User: The target is a bacterial nuclear transport factor 2 family protein.

Target sequence: MDPLARLTALADIANLVARRCRSLDAQDWDGYAACHTSDVVSWAIGSEQGVEEPTRGIEAVVAFLREQLAGATTVHHVHSPEISLTTDATARGTWAMEDRLWWTADGQERWLHGFGHYEETYEKHDGHWLIASRRLVRTRVDRG

Starting minibinder: SEPERRLAREAQETVRRAFAAAEREIRENGLEGEERRAALRRHARKLFEGLPAPKRQYVLTNSG

In silico complex, binder last:
């Protein structure tokens, strides 16, 4: 791959992942969905207890995530990416991440502060990079 | 702790059953487009309206 094309792809993927985090925290579900392939595979629930069956399809991911985060405030920050292209239209990335969530349960504020890595794959569709799969691997979760 | 791991497994199973129920309805009725999306939303809402607070926090652990 041409070196300039490679650097451009890395920058576009970085912007994509940043846009996903911003869309998620804004609860902008159209913007969040637009960051992913229609058939995205998400490996999420129970990651600190091992691998679970994934959620398949962006519509299912959004339907459940919207309800899961209703009434919550979230902050998702990612950093220190390790991105590699596998073809001119496919890539993978690992991102260090941390998140903070606040919600109310039984009249009390509850919170979570988590640490881990996103392990992701990306596909280029019609000139645009999209997230095709995502696994959140937790290293630590603090709760209150 | 073992009680925490049990709650996490129970929460995972509850979510898995809700997702499977939504997929079953979609498949059995041939739902597409907006009807498919509406079915997913109904099942998700039903799940989270009935989810006990202790289990909810373990679902939130993996929400991002």
């Amino acid at each position: 791959m041409d070196p300039l094309a490679r650097l451009t792809a890395l920058a576009d993927i970085a912007n994509l992942v940043a846009r996903r985090c911003r869309s998620l925290d804004a609860q902008d579900w159209d913007g969040y969905a637009a960051c992913h392939t229609s058939d995205v595979v998400s490996w999420a629930i129970g990651s600190e207890q091992g691998v679970e069956e994934p959620t398949r399809g962006i519509e299912a991911v959004v339907a459940f995530l919207r309800e899961q985060l209703a009434g919550a405030t979230t902050v998702h920050h990612v950093h220190s990416p390790e991105i590699s292209l596998t073809t001119d239209a496919t890539a993978r990335g690992t991102w260090a991440m941390e998140d903070r969530l606040w919600w109310t349960a039984d009249g009390q504020e509850r919170w979570l502060h988590g640490f881990g890595h996103y392990e992701e794959t990306y596909e280029k569709h019609d000139g645009h990079w999209l997230i095709a799969s995502r696994r959140l691997v937790r290293t630590r979760v603090d709760r209150g | 702790s073992e009680p925490e791991r049990r709650l996490a497994r129970e929460a995972q199973e509850t979510v898995r059953r809700a997702f499977a129920a939504a997929e079953r309805e979609i498949r059995e009725n041939g739902l597409e487009g907006e009807e498919r999306r509406a079915a997913l939303r109904r099942h998700a809402r039903k799940l989270f309206e009935g989810l006990p607070a202790p289990k909810r926090q373990y679902v939130l652990t993996n929400s991002g």

All structures and binding effects discussed here are computed, not measured.

What does Q12A/G64L do? Binder Q12 rests on target I45, and the backbone of the terminal G64 hydrogen-bonds to target Y118 and R134.

Reply: It is predicted to leave binding about the same, so the start remains the running best. A12 only grazes the target, while L64 keeps the backbone bonds and adds packing against target L69, H76 and L101. The loss and gain may cancel.

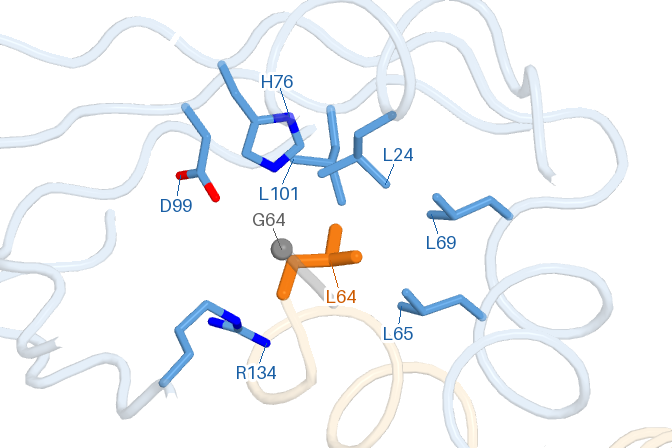
G64L, with the old residue gray, the new orange, and target residues including L69, H76 and L101 blue. Each close-up shows one of several predicted models, with close polar atoms joined by dashes; the text goes by what most predictions agree on, which may be fewer bonds.

User: And L40I/N62H? Binder L40, in helix 2, sits against target E59 and A60, and N62, in helix 3, against target A44 and I45.

Reply: This mutant is predicted to weaken binding sharply. It has no reliable modelled placement, so contacts cannot show which swap is responsible.

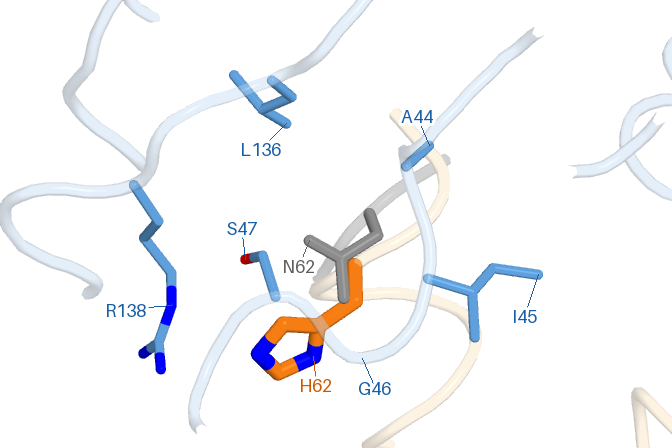
N62H beside target A44, I45 and R138.

User: What about A18G/L40I? Besides the leucine, this changes A18 in helix 1, which touches target F64.

Reply: The pair is predicted to diminish binding, and the binder's position becomes uncertain. Glycine and beta-branched isoleucine both favor helices less than the residues they replace, which may contribute.

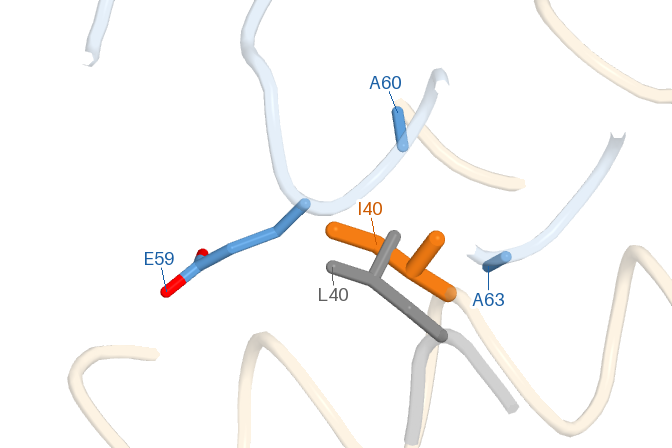
L40I beside target E59, A60 and A63.

User: How does R37N/R56Y fare? Binder R37 forms a salt bridge with target E59, while R56 only brushes target Q68.

Reply: Binding is predicted to weaken greatly, with no trustworthy arrangement of the complex. Neutral asparagine cannot keep the salt bridge, though the tyrosine may also cost something.

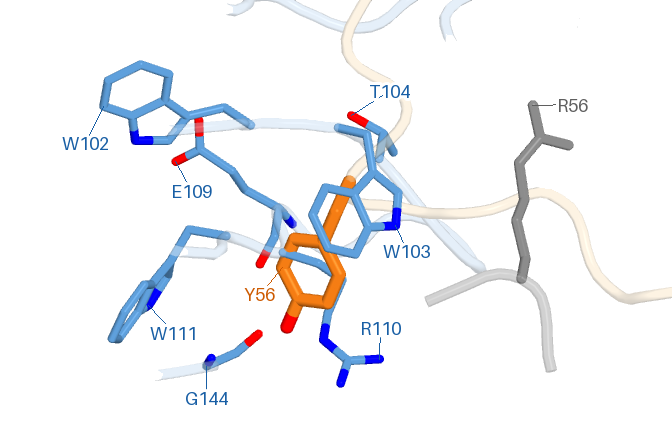
R56Y overlaid on the earlier pose, near target W103 and R110.

User: And R56Y as part of F19Y/R56Y? F19, in helix 1, lies against target T55, A60 and F64.

Reply: It too is predicted to diminish binding severely, leaving the docking unresolved. Burying a hydroxyl at position 19 could be unfavorable, but R56Y is common to both mutants and could explain both.

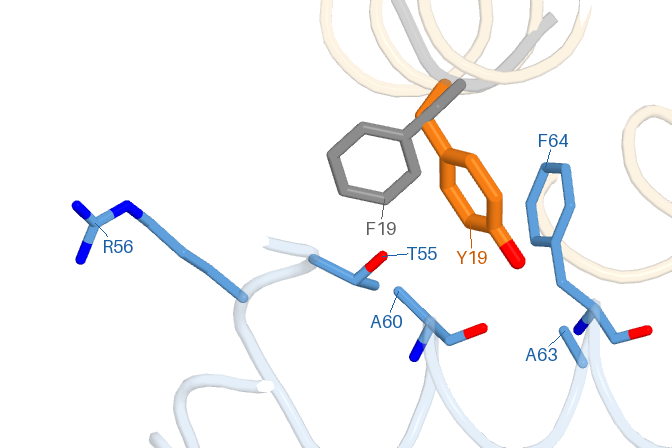
F19Y overlaid on the earlier pose, near target T55, A60 and F64.

User: What happens with L47M/K55L? L47, in helix 2, contacts target F64, and K55, in helix 3, has no steady partner.

Reply: This mutant is predicted to strengthen binding and becomes the running best. M47 stays on target F64, and L55 still makes no lasting contact. Binder R5 now meets target E48, while binder Q12 and N62 leave target I45. Flexible methionine may fit the aromatic ring better, but neither swap is tested alone.

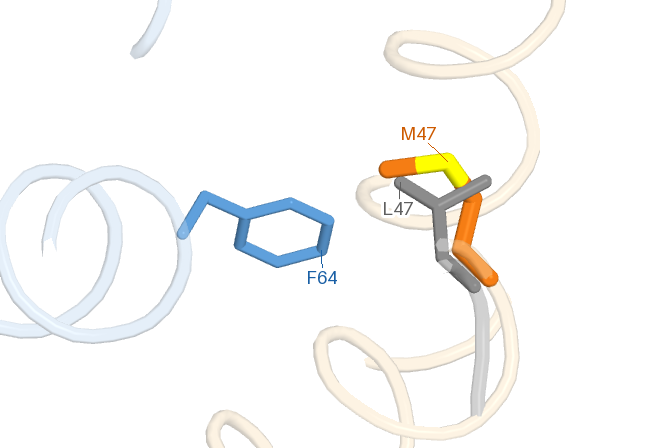
L47M beside target F64.

User: From there, what does S63L/G64L do? Binder S63 touches target Q68, and G64 has its backbone bonds to target Y118 and R134.

Reply: It is predicted to weaken binding markedly. No dependable pose emerges, so it is only a guess that two bulky side chains crowd the tail in this background.

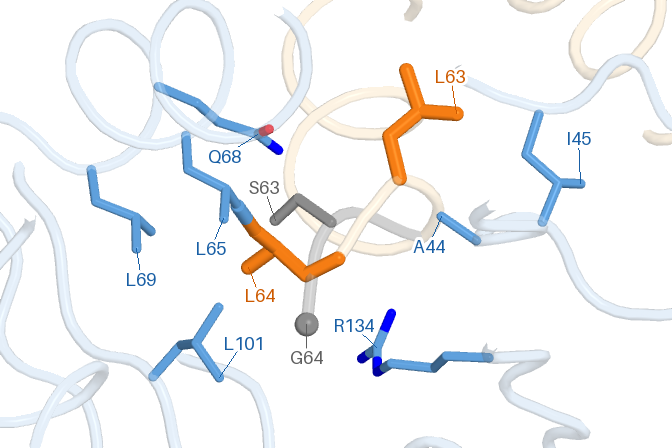
S63L/G64L among target L65, Q68, L69 and R134.

User: And R16M/L60I? Binder R16 touches target E53, and L60, in helix 3, nestles against target Q68, L101 and W103.

Reply: These swaps are predicted to diminish binding. M16 touches target E53 and P54, while I60 keeps target L101 and W103 but trades Q68 for L69. The cost may lie in the altered shape at 60 or the lost positive charge near target E53.

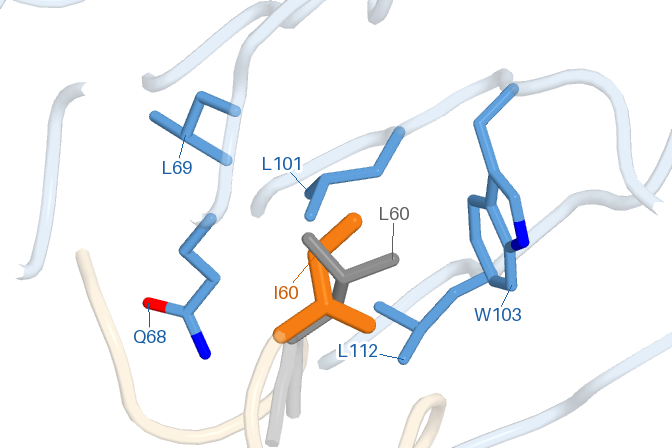
L60I among target L69, L101 and W103.

User: What about L40N/V59Y? Binder L40 covers target E59 and A60, and V59 leans on target Q68.

Reply: Binding is predicted to weaken substantially, and the binder cannot be placed with confidence. Polar asparagine probably replaces leucine's packing poorly, although the larger tyrosine could also interfere.

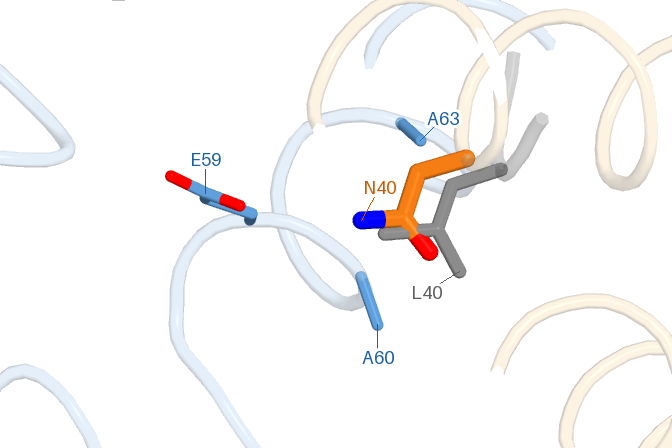
L40N near target E59, A60 and A63.

User: How about R16E/A44G/L60F? Binder R16 meets target E53, A44 meets target F64 and E67, and L60 meets target Q68, L101 and W103.

Reply: Together they are predicted to diminish binding greatly, with no clear pose. Charge repulsion at 16, a loosened helix 2 and crowding at 60 are all possible causes.

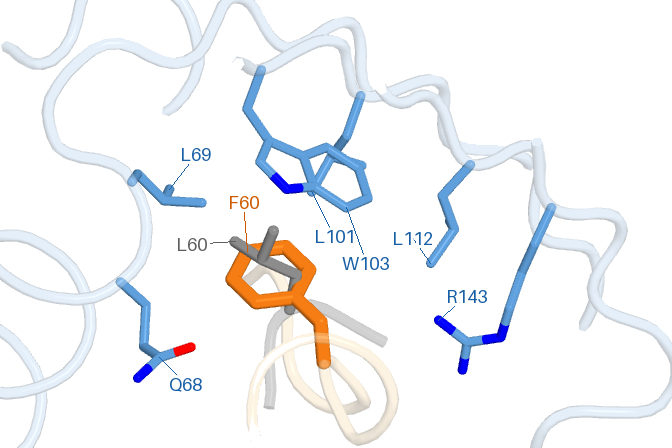
L60F among target Q68, L101 and W103.

User: And R16E/N62H, where binder R16 touches target E53 and N62 touches target A44?

Reply: This is predicted to weaken binding sharply. E16 stays against target E53, pairing like charges, and H62 hardly reaches target A44. Binder T61 also loses its hydrogen bonds to target R138 and R143. Repulsion and a shifted tail may both contribute.

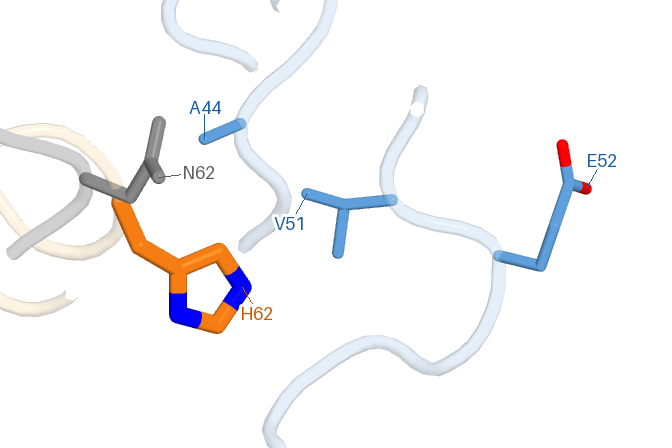
N62H near target A44, V51 and E52.

User: What does F48H/N62L/G64L do? F48, in helix 2, lies on target Q68, N62 lies on target A44, and G64 bonds to target Y118 and R134.

Reply: The trio is predicted to boost binding and is carried forward as the running best. H48 touches target E67, L62 stays on target A44, and L64 retains the backbone bond to target R134. Binder R56 also gains target W103. Histidine may suit the polar surface, and leucine the small nonpolar alanine, but no single swap can take the credit.

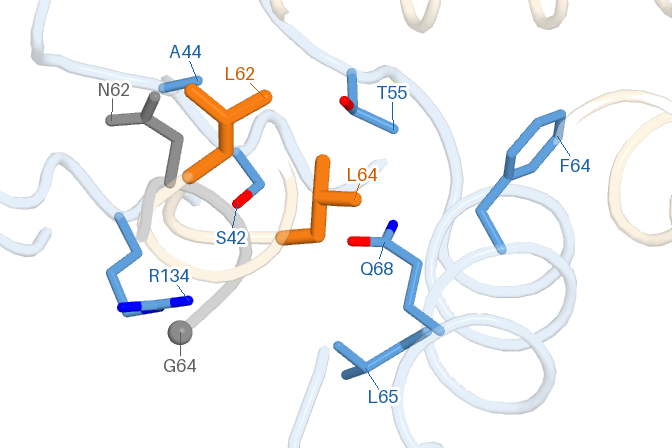
N62L/G64L, with the old binder overlaid on the new pose, near target A44 and R134.

User: And Q12E/L60F? Binder Q12 now touches target E52, and L60 still sits on target Q68, L101 and W103.

Reply: The mutant is predicted to diminish binding considerably. F60 keeps those neighbors and adds target L69, so its contacts do not explain the drop. E12 moves to target G46, and binder R16 leaves target E53, perhaps because added negative charge pushes helix 1 from this acidic stretch.

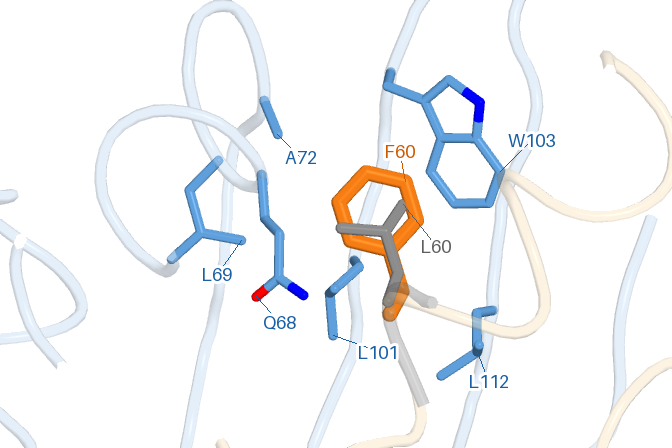
L60F among target Q68, L69, L101 and W103.

User: What about R5S/L40V/S63P? Binder R5 forms a salt bridge with target E48, L40 contacts target E59 and A60, and S63 has backbone hydrogen bonds with target S42 and R134.

Reply: Binding is predicted to weaken severely, and the geometry is uncertain. Serine cannot form the salt bridge, valine offers less surface, and proline may distort the tail, so any of them could matter.

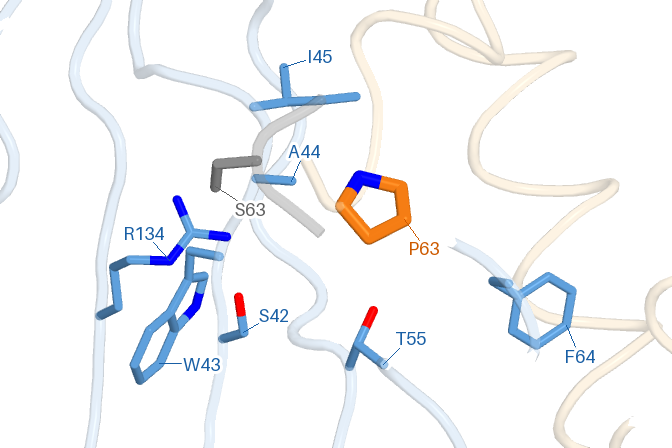
S63P near target S42, A44 and R134.

User: How does Q12E/R16E fare? These helix 1 residues touch target E52 and E53, respectively.

Reply: It is predicted to diminish binding steeply. There is no reliable pose, but repulsion from the target's glutamates would fit every mutant with glutamate at either position.

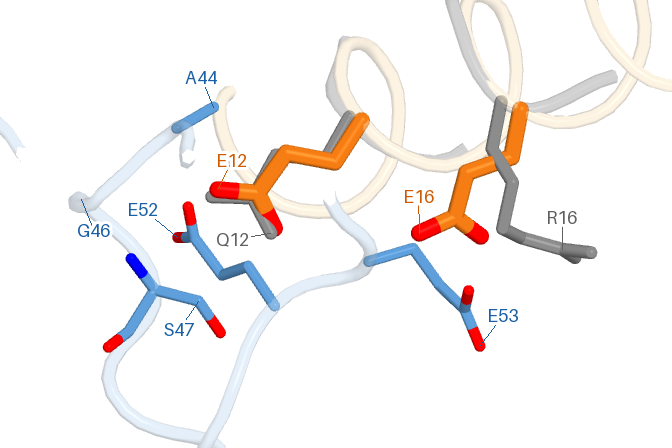
Q12E/R16E overlaid on the earlier pose, near target E52 and E53.

User: And L40W/S63L? Binder L40 rests on target E59 and A60, and S63 bonds with target S42 and R134.

Reply: This pair is predicted to strengthen binding, making it the running best. W40 keeps both neighbors and reaches target F64, while L63 settles against target F64, L65 and Q68. Binder L64 gains target L24 and H76, and binder H48 hydrogen-bonds to target Q68. Broader nonpolar burial is the likely gain. Leucines at 63 and 64 fare poorly in the earlier background, so their value seems to depend on the surrounding swaps.

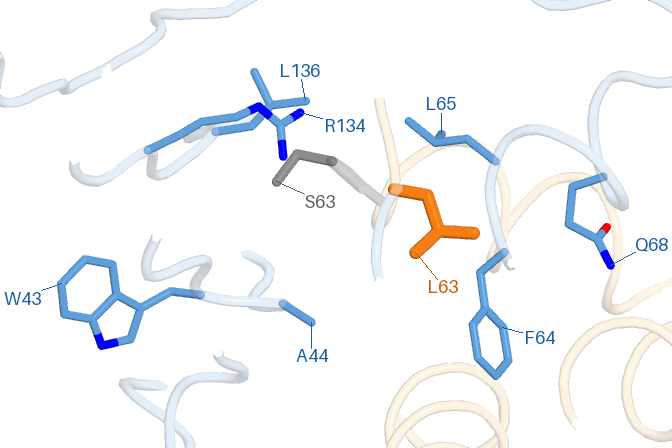
S63L among target F64, L65 and Q68.

User: What does W40I/H48V do? Binder W40 spans target E59, A60 and F64, and H48 touches target E67 and bonds to target Q68.

Reply: It is predicted to weaken binding greatly, without a credible placement. Isoleucine lacks tryptophan's reach, and valine's side chain cannot hydrogen-bond, so both may loosen the hold of helix 2.

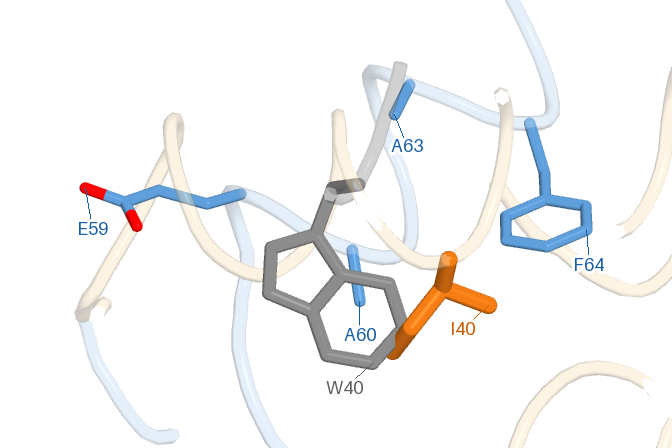
W40I overlaid on the earlier pose, near target E59, A60 and F64.

User: And W40I/H48L/L63S, which changes those two positions plus binder L63, on target F64, L65 and Q68?

Reply: Binding is again predicted to diminish sharply, with the pose in doubt. The swaps probably strip packing from target F64 and remove the histidine's hydrogen bond.

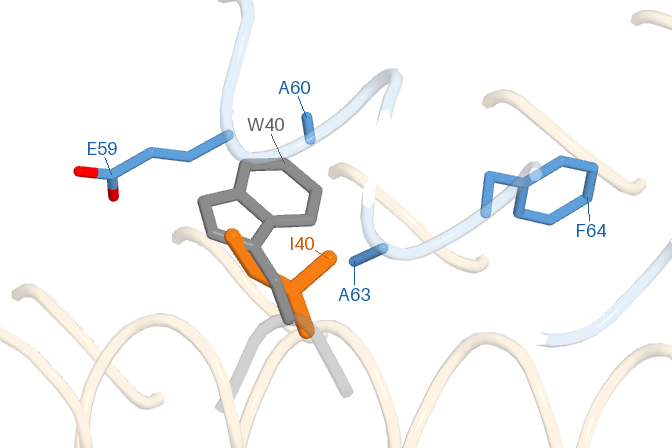
W40I beside target E59, A60, A63 and F64.

User: What about H48P/Y58F? Binder H48 engages target E67 and Q68, and Y58 lies against target R143.

Reply: This mutant is predicted to weaken binding substantially. F58 keeps target R143, but P48 only skims target Q68, and binder R56, Q57 and V59 lose interactions with target W103, R143 and Q68, respectively. Proline plausibly disturbs helix 2 and shifts the helix after it.

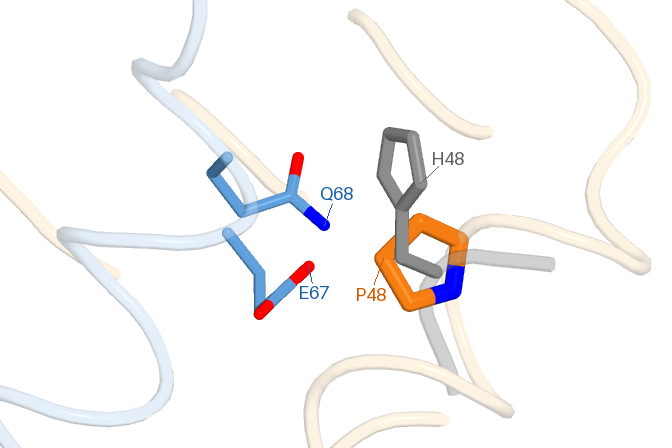
H48P beside target E67 and Q68.

User: Which design is best overall, and what does this target want from a binder?

Reply: The best carries L40W/L47M/F48H/K55L/N62L/S63L/G64L. Together these swaps are predicted to strengthen binding greatly over the start, with a confidently modelled interface.

Final sequence: SEPERRLAREAQETVRRAFAAAEREIRENGLEGEERRAAWRRHARKMHEGLPAPLRQYVLTLLL

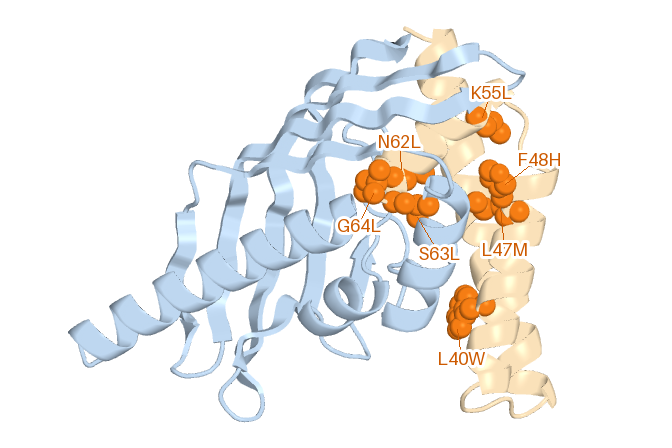
The final complex, with the target pale blue, the binder pale orange, and side chains that differ from the start as orange spheres.

The predictions favor nonpolar side chains around target F64, supplied by binder A18, F19, W40, A44, M47 and L63. Leucine also suits binder position 60, against target L101 and W103, and position 64, which packs near target L24 and H76 while its backbone bonds to target Y118 and R134.

Around that core, they favor polar partners: binder R36 and R37 for target E59, binder R45 for target E67, and binder H48 for target Q68.

They disfavor mutants with glutamate at binder 12 or 16, isoleucine, valine or asparagine at 40, tyrosine at 56, isoleucine or phenylalanine at 60, histidine at 62, or new glycines and prolines in the helices. Because every mutant combines swaps, these preferences for single positions remain inferences.